The target is a CdiI immunity protein domain-containing protein from Nocardioides: MPRTPAFEQLGGAYFHQDWPYDFETPQDVVEDFFRDEPDAGPELLDQVEQLLAAGLTDDELGQAMQRAGFCLDPTGLGLTNRVWLEDLARLAREQIGQEPTSRG

The starting binder is a nanobody (VHH) of 118 residues: EVQLVESGGGLVQPGGSLRLSCAASDYGFSIRVMGWYRQAPGKGREFVAAIWRSGTTYYADSVKGRFTISRDNSKNTVYLQMNSLRAEDTAVYYCAAFIYRGGWEPYWGQGTQVTVSS

Folding the sequences together gives this model.
């Protein structure tokens, strides 16, 4: 069982400094994470919803992502940190409602 | 280094349509992310829509169903089709392009005014 919380595992291990060379979009990175960690959805969703509900500014949300190890800056990609985190929450909800796909 | 030229803004009545265009200067490869932002008088700049080179799109909730972003990768040109325009859509609309070079580098256009008024 992983000991690193899901948000920090996603940030530190999957959104590493070279992710833009390996993946076209941030969603592709999240999907790769869920292929490896198919049961991480509930923990990830809980962490992201807590951040979204904490009354933080968009800059403070970005700082939380940096502390978790993300080499992803949504504002540098034309999004806000909030819009991206809301999309991450939606992806986590979809993962909870789905079984992992088998490798083809 | 990348220069963006917006066009298509103007004055329209509520319920009308406009199509914004934004062309990036010749760059030698397709830009990974292009998008649109807007700033109404007295307000902060607001995300409107973005499109990745792959075709993946993102929209602000306030414009979903009314606005459509598209792109022509061969011309590094992004479009915003704005339908069912409302007074609250009045703003300066800015085009943006994002290029990865060991970090994401943003490039912004000068903005084009959209005014929705009867």
């Amino acid at each position: 069982m992983p000991r690193t919380p899901a948000f920090e595992q996603l940030g530190g291990a999957y959104f590493h400094q070279d992710w833009p060379y390996d993946f076209e979009t941030p969603q592709d990175v999240v999907e790769d994470f869920f292929r490896d960690e198919p049961d991480a959805g509930p923990e990830l969703l809980d962490q992201v919803e807590q951040l979204l509900a904490a009354g933080l500014t968009d800059d403070e949300l970005g700082q939380a992502m940096q502390r978790a190890g993300f080499c992803l800056d949504p504002t540098g990609l034309g999004l806000t940190n909030r819009v991206w985190l809301e999309d991450l929450a939606r992806l986590a909800r979809e993962q909870i409602g789905q079984e992992p796909t088998s490798r083809g | 280094e990348v220069q963006l030229v917006e066009s298509g803004g103007g004055l329209v009545q509520p319920g009308g349509s406009l199509r914004l265009s934004c062309a990036a200067s010749d760059y030698g490869f397709s830009i990974r992310v292009m998008g649109w932002y807007r700033q109404a008088p007295g307000k902060g700049r607001e995300f409107v829509a973005a499109i990745w080179r792959s075709g993946t799109t993102y929209y602000a909730d306030s414009v979903k169903g009314r606005f459509t972003i598209s792109r022509d990768n061969s011309k590094n040109t992004v479009y915003l089709q704005m339908n069912s325009l409302r007074a609250e859509d009045t703003a300066v609309y800015y085009c943006a392009a994002f290029i990865y070079r060991g970090g994401w580098e943003p490039y912004w256009g000068q903005g084009t005014q959209v005014t929705v008024s009867s």

The site spans two stretches of the target, each part helix and part loop. One runs from W19 to Q27 and offers the rings of W19, P20 and Y21 alongside the acidic E24. The other runs from G76 to D87, with exposed glycine backbone, the hydrophobic L77, L79 and V83, and the acidic E86 and D87.

Every structure and outcome here is computed, so a model's prediction, rather than an experiment, settles each comparison. Each step edits the parent, the best design so far. Edits always refer to the binder, which is numbered sequentially rather than by an antibody scheme.

## Step 1: T56D/Y100Q

Q: What happens with T56D in CDR2 and Y100Q in CDR3?

A: The design is less likely to bind, by the model. The pair adds a negative charge and trades an aromatic ring for an amide. Neither this variant nor the start is placed reliably on the target, so contacts cannot explain the result. The start remains the parent.

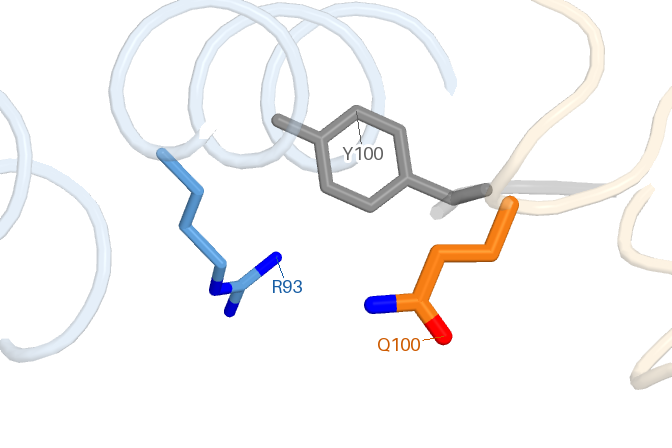
Y100Q near target R93, with the old binder laid onto the new pose, the old side chain in gray, the new in orange and the target in blue. In every panel, a dashed line is a polar contact in that particular model; a bond that most other predictions lack is treated as absent in the text.

## Step 2: V33S/Y58A

Q: How does the binder fare with V33S in CDR1 and Y58A in CDR2?

A: The model finds it less likely to bind, and both edits are dropped. Each removes nonpolar surface, but there is still no dependable pose to interpret, and neither edit can be singled out.

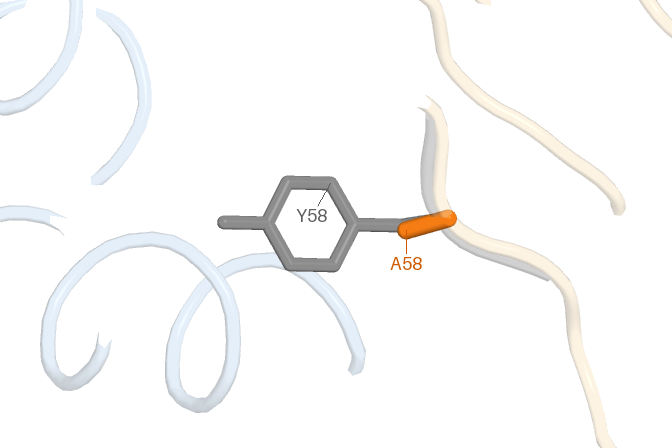
Y58A, with no target residue close enough to draw.

## Step 3: W52F

Q: What does W52F, an exchange of aromatic side chains in CDR2, do?

A: It makes the design far more likely to bind, by the model. The binder now takes a well-defined pose, with F52 resting against target T25 and P26. The smaller ring may fit where tryptophan's bulkier indole does not, though the start offers no reliable contacts for comparison. W52F is carried forward.

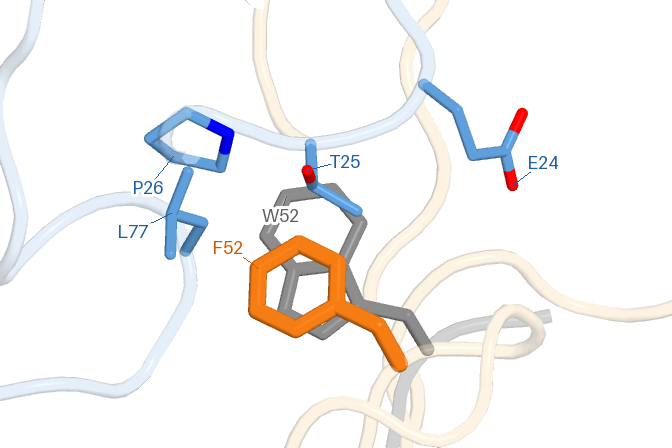
W52F with target E24, T25, P26 and L77.

## Step 4: F98E

Q: What follows from F98E in CDR3?

A: Predicted binding becomes far less likely, so the parent stays. Its F98 lies against target L77 and G78, whereas the E98 variant has no settled pose. A carboxylate is costly to take out of water, and this uncharged patch probably offers little in return.

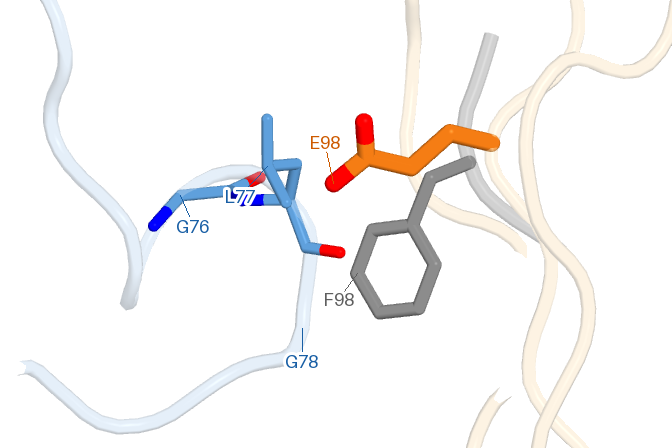
F98E with target G76, L77 and G78, the variant laid onto the parent's pose.

## Step 5: R53S/Y100F

Q: What comes of pairing R53S in CDR2 with Y100F in CDR3?

A: By the model, the pair is more likely to bind, and it becomes the parent. The salt bridge from R53 to target E24 gives way to a hydrogen bond from S53. F100, lacking tyrosine's hydroxyl, still sits against target P20 and Y21.

Elsewhere, binder R32 gains a hydrogen bond to the backbone of target E24, while binder F52 and F98 reach target L77 and G76, respectively. Binder F47 loses target G78, and binder W104 loses target G76. The interface seems to resettle, and neither edit can take the credit alone.

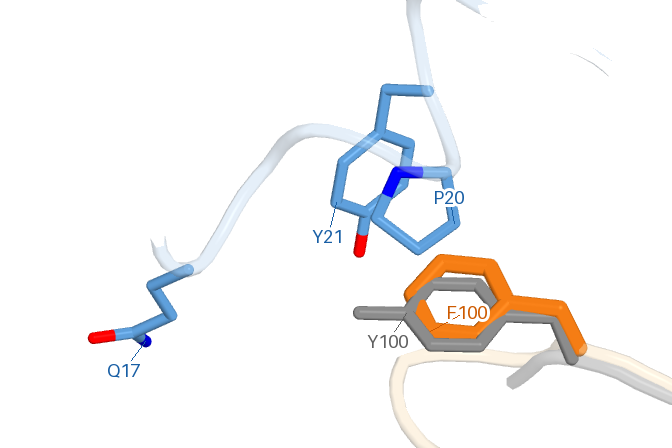
Y100F with target Q17, P20 and Y21.

## Step 6: F98S

Q: How does a small polar side chain, F98S, do in CDR3?

A: The variant is far less likely to bind in the model and is set aside. F98 covers target G76, L77 and G78, while S98 offers only a hydrogen bond to the G76 backbone. Binder F52 also loses target L77. Apparently the new bond cannot replace the ring's broad packing.

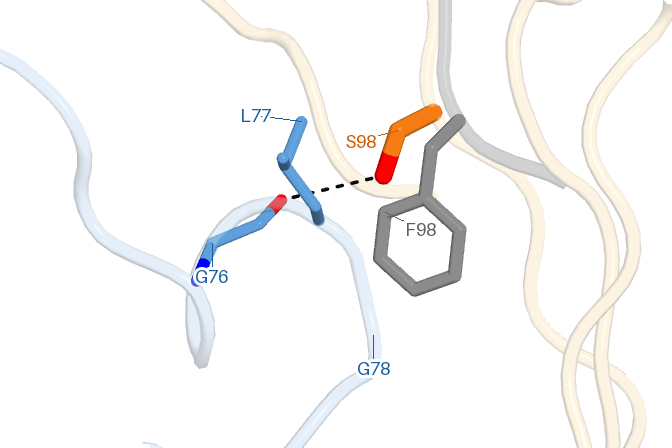
F98S with target G76, L77 and G78.

## Step 7: P106S

Q: What is the effect of P106S, near the end of CDR3?

A: The model rates it more likely to bind, and S106 joins the parent. Neither proline nor serine makes lasting contact with the target, so the contacts do not explain the gain. Proline restricts the backbone, and removing it might let CDR3 settle more comfortably.

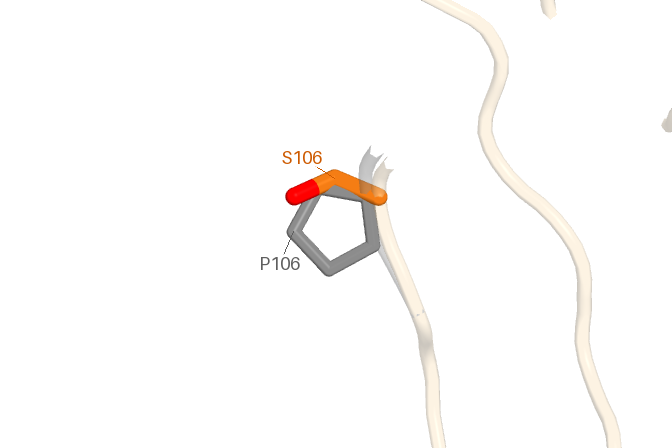
P106S, with no target residue near enough to show.

## Step 8: V33S

Q: What does V33S in CDR1 do on its own?

A: The modelled likelihood of binding is about the same, and the parent keeps V33. Valine only grazes target L77, while serine hydrogen-bonds to that residue's backbone. The exchange of a marginal nonpolar contact for a polar one seems to come out even.

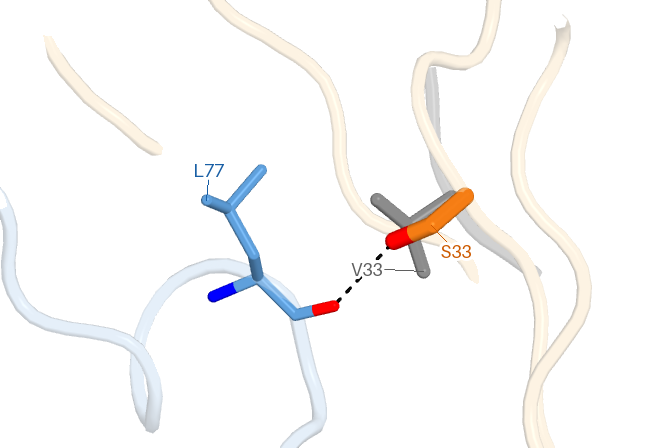
V33S with target L77.

## Step 9: Y59N/F100L

Q: What happens when Y59N in CDR2 accompanies F100L in CDR3?

A: Binding is far less likely, by the model, and neither edit is kept. Binder position 59 brushes target V83 before and after, and L100 meets target P20 and Y21 as F100 does. Farther off, binder F52 loses target L77 and binder W104 loses target W19, although binder F47 gains target G78. Removing both rings may loosen the surrounding packing, but this step cannot divide the cost between them.

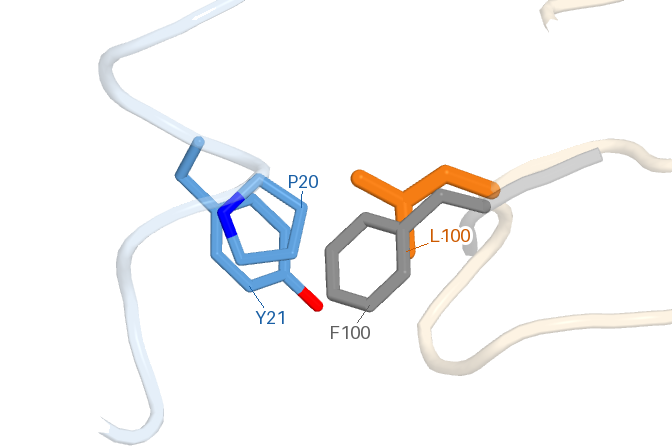
F100L with target P20 and Y21.

## Step 10: R32V

Q: How does the design respond to R32V in CDR1?

A: It becomes far less likely to bind, according to the model, so R32 stays. The arginine hydrogen-bonds to the backbone of target P20, F23 and E24, lies against P20 and E24, and forms a salt bridge with E24. Valine just touches target T25, and binder F52 trades target L77 for Q27. This acidic loop appears to suit a long, positive hydrogen-bond donor, a role valine cannot fill.

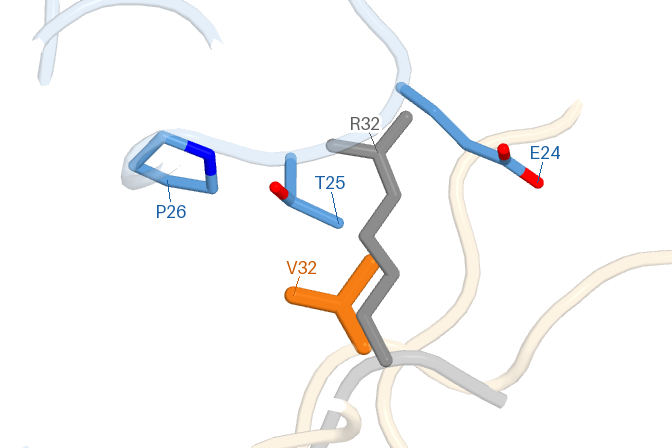
R32V with target E24, T25 and P26, the old binder laid onto the new pose.

## Step 11: S53K/W104S

Q: What results from S53K in CDR2 together with W104S in CDR3?

A: The model judges the pair far less likely to bind, and the parent stands. W104 spans target W19, P20 and L77, whereas S104 touches target G76 and hydrogen-bonds to its backbone. K53 holds target E24 through a backbone hydrogen bond, as binder S54 now does, but binder R32 loses its packing and salt bridge with E24.

Binder V33 also gains target L77, while binder F52 loses target L79. Either the missing indole or the rearrangement around target E24 could account for the drop, and both may contribute.

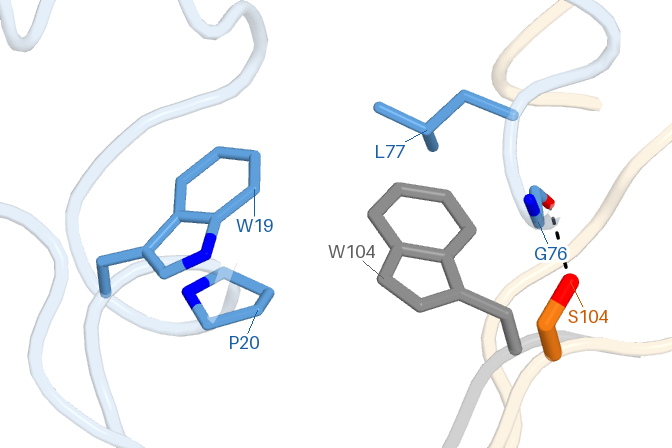
W104S with target W19, P20, G76 and L77.

## Step 12: F100L

Q: What does F100L in CDR3 do without a partner edit?

A: It leaves the design less likely to bind, by the model, and is not kept. Leucine still meets target P20 and Y21, but binder F52 loses target L77 and L79, and binder Y58 loses its hydrogen bond to target D87. A flat ring may seat better against proline and tyrosine, steadying the wider interface. Step 9 falls further from the same parent, suggesting that Y59N adds a cost there.

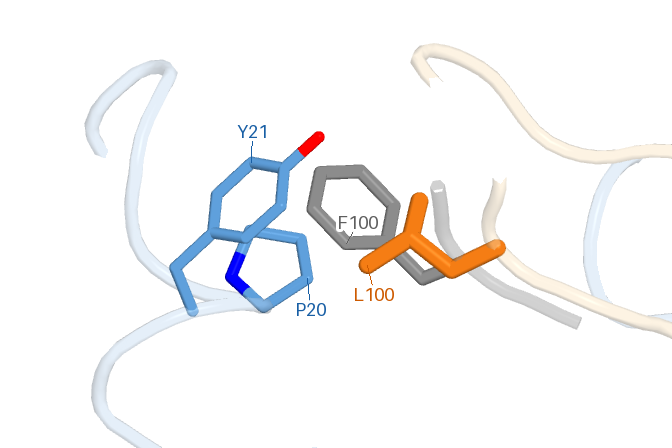
The single edit F100L with target P20 and Y21.

## Step 13: F29S/I99V

Q: What about F29S in CDR1 combined with I99V in CDR3?

A: The prediction hardly moves: this variant is about as likely to bind as the parent, which is retained. Neither position has a persistent target contact before or after, which probably explains why these smaller side chains are tolerated.

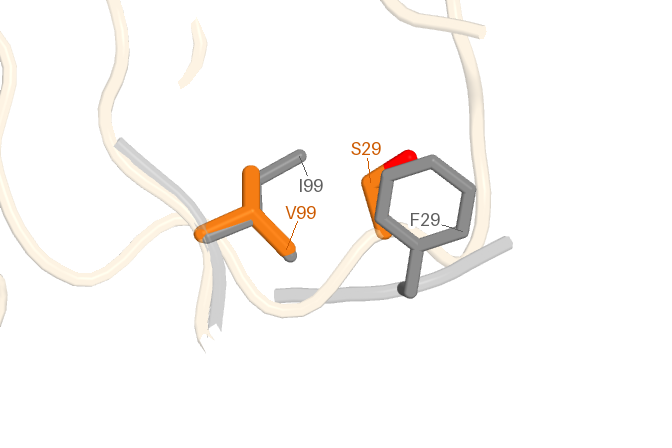
F29S/I99V, with no target residue close enough to draw.

## Step 14: F98V

Q: How does a branched hydrophobic side chain, F98V, fare in CDR3?

A: By the model, binding is less likely, so F98 remains. In this parent the ring contacts target L77 and G78, but valine reaches only L77. The loss is milder than with glutamate or serine, although those edits have different parents. Together they suggest that both nonpolar character and reach matter here.

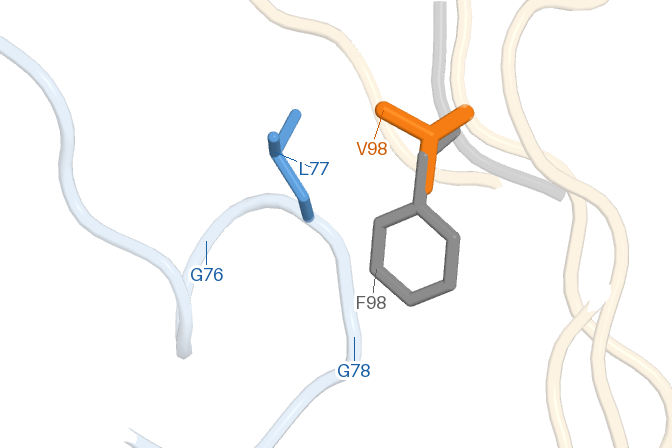
F98V with target G76, L77 and G78.

## Step 15: F52I

Q: What changes with F52I in CDR2?

A: The design is predicted to be less likely to bind, and the edit is dropped. F52 bridges the site's two stretches, touching target T25 and P26 as well as L77 and L79. Isoleucine keeps only T25. Binder S53 gains packing against target E24, and binder K64 a salt bridge to target E86, without making up the difference. Since tryptophan also fares worse, phenylalanine's particular size and shape seem to suit this gap.

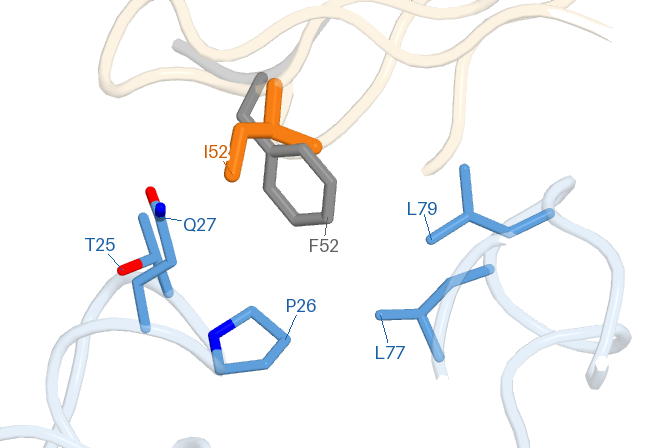
F52I with target T25, P26, Q27, L77 and L79.

## Step 16: W104V

Q: Where does W104V in CDR3 leave the design?

A: It is far less likely to bind, by the model, and the parent is unchanged. W104 rests against target W19, P20 and L77, and with valine the binder is no longer placed reliably. Valine is nonpolar too, so the indole's breadth probably matters. This also makes W104S a plausible contributor to the loss in step 11.

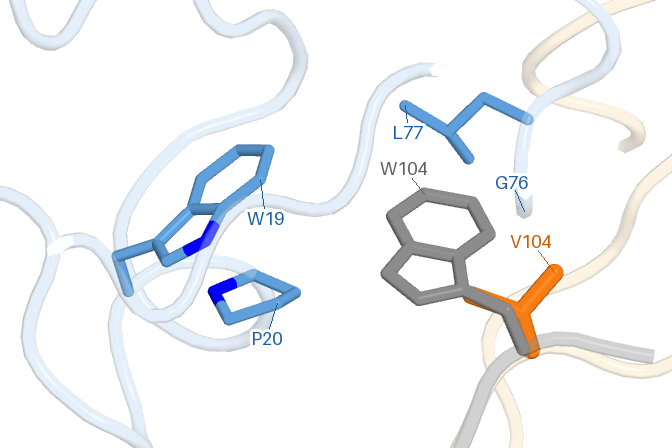
W104V with target W19, P20, G76 and L77.

## Step 17: S30D

Q: What does adding a negative charge to CDR1 with S30D do?

A: The model finds the design about as likely to bind, so S30 is kept. Serine only skims target E24, and aspartate makes no regular contact. The added charge presumably stays far enough from that glutamate to matter little.

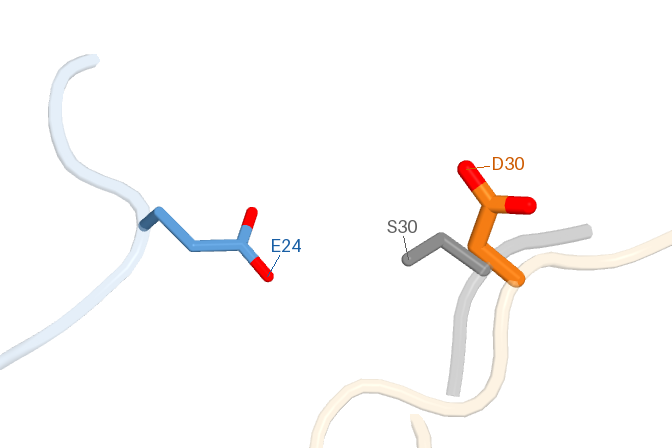
S30D with target E24.

## Step 18: T56S

Q: What is the result of T56S, which removes a methyl group in CDR2?

A: Predicted binding is essentially unchanged, and the parent keeps T56. Both side chains make only glancing contact with target Q27, so the methyl group appears to contribute little.

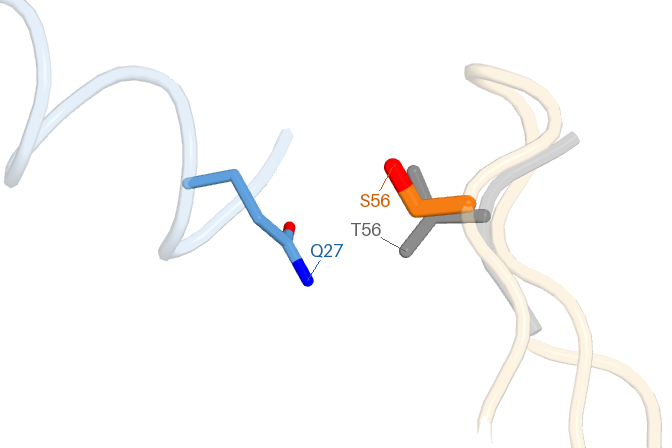
T56S with target Q27.

## The resulting design

The best design overall carries W52F/R53S/Y100F/P106S: EVQLVESGGGLVQPGGSLRLSCAASDYGFSIRVMGWYRQAPGKGREFVAAIFSSGTTYYADSVKGRFTISRDNSKNTVYLQMNSLRAEDTAVYYCAAFIFRGGWESYWGQGTQVTVSS

By the model, it is far more likely to bind than the start, and its interface is predicted with confidence.

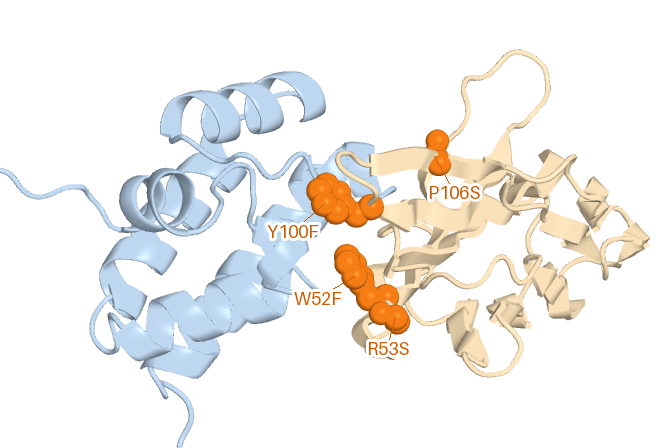
The whole final complex, with the target in pale blue, the binder in pale orange and the side chains that differ from the start as orange spheres.

## What this target wants

The predictions favor aromatic side chains over the target's nonpolar patches. Binder F52 links target T25 and P26 with L77 and L79. In CDR3, F98 covers target L77 and G78, F100 meets target P20 and Y21, and W104 spans target W19, P20 and L77.

Around target E24, they favor arginine at binder position 32, which engages both the charge and the nearby backbone. Binder S53 adds a hydrogen bond to E24, though its benefit is seen only together with Y100F. Serine is preferred to proline at binder position 106, for reasons the contacts do not reveal.

Other binder residues complete the modelled interface without being tested alone. Framework Y37 hydrogen-bonds to the backbone of target G78, and framework F47 lies against target L79, T80 and V83. Binder Y58 touches target L79 and V83 and hydrogen-bonds to target Q27 and D87. Framework D61 sits near the like-charged target E86, a possible liability that remains untested.

The tolerated edits, at binder positions 29, 30, 33, 56 and 99, involve residues with little or no target contact and bring no predicted gain. The predictions argue against shortening binder R32 to a nonpolar residue, putting a polar or charged side chain at 98, returning to tryptophan at 52, or replacing the rings at 52, 98, 100 and 104 with smaller aliphatic groups.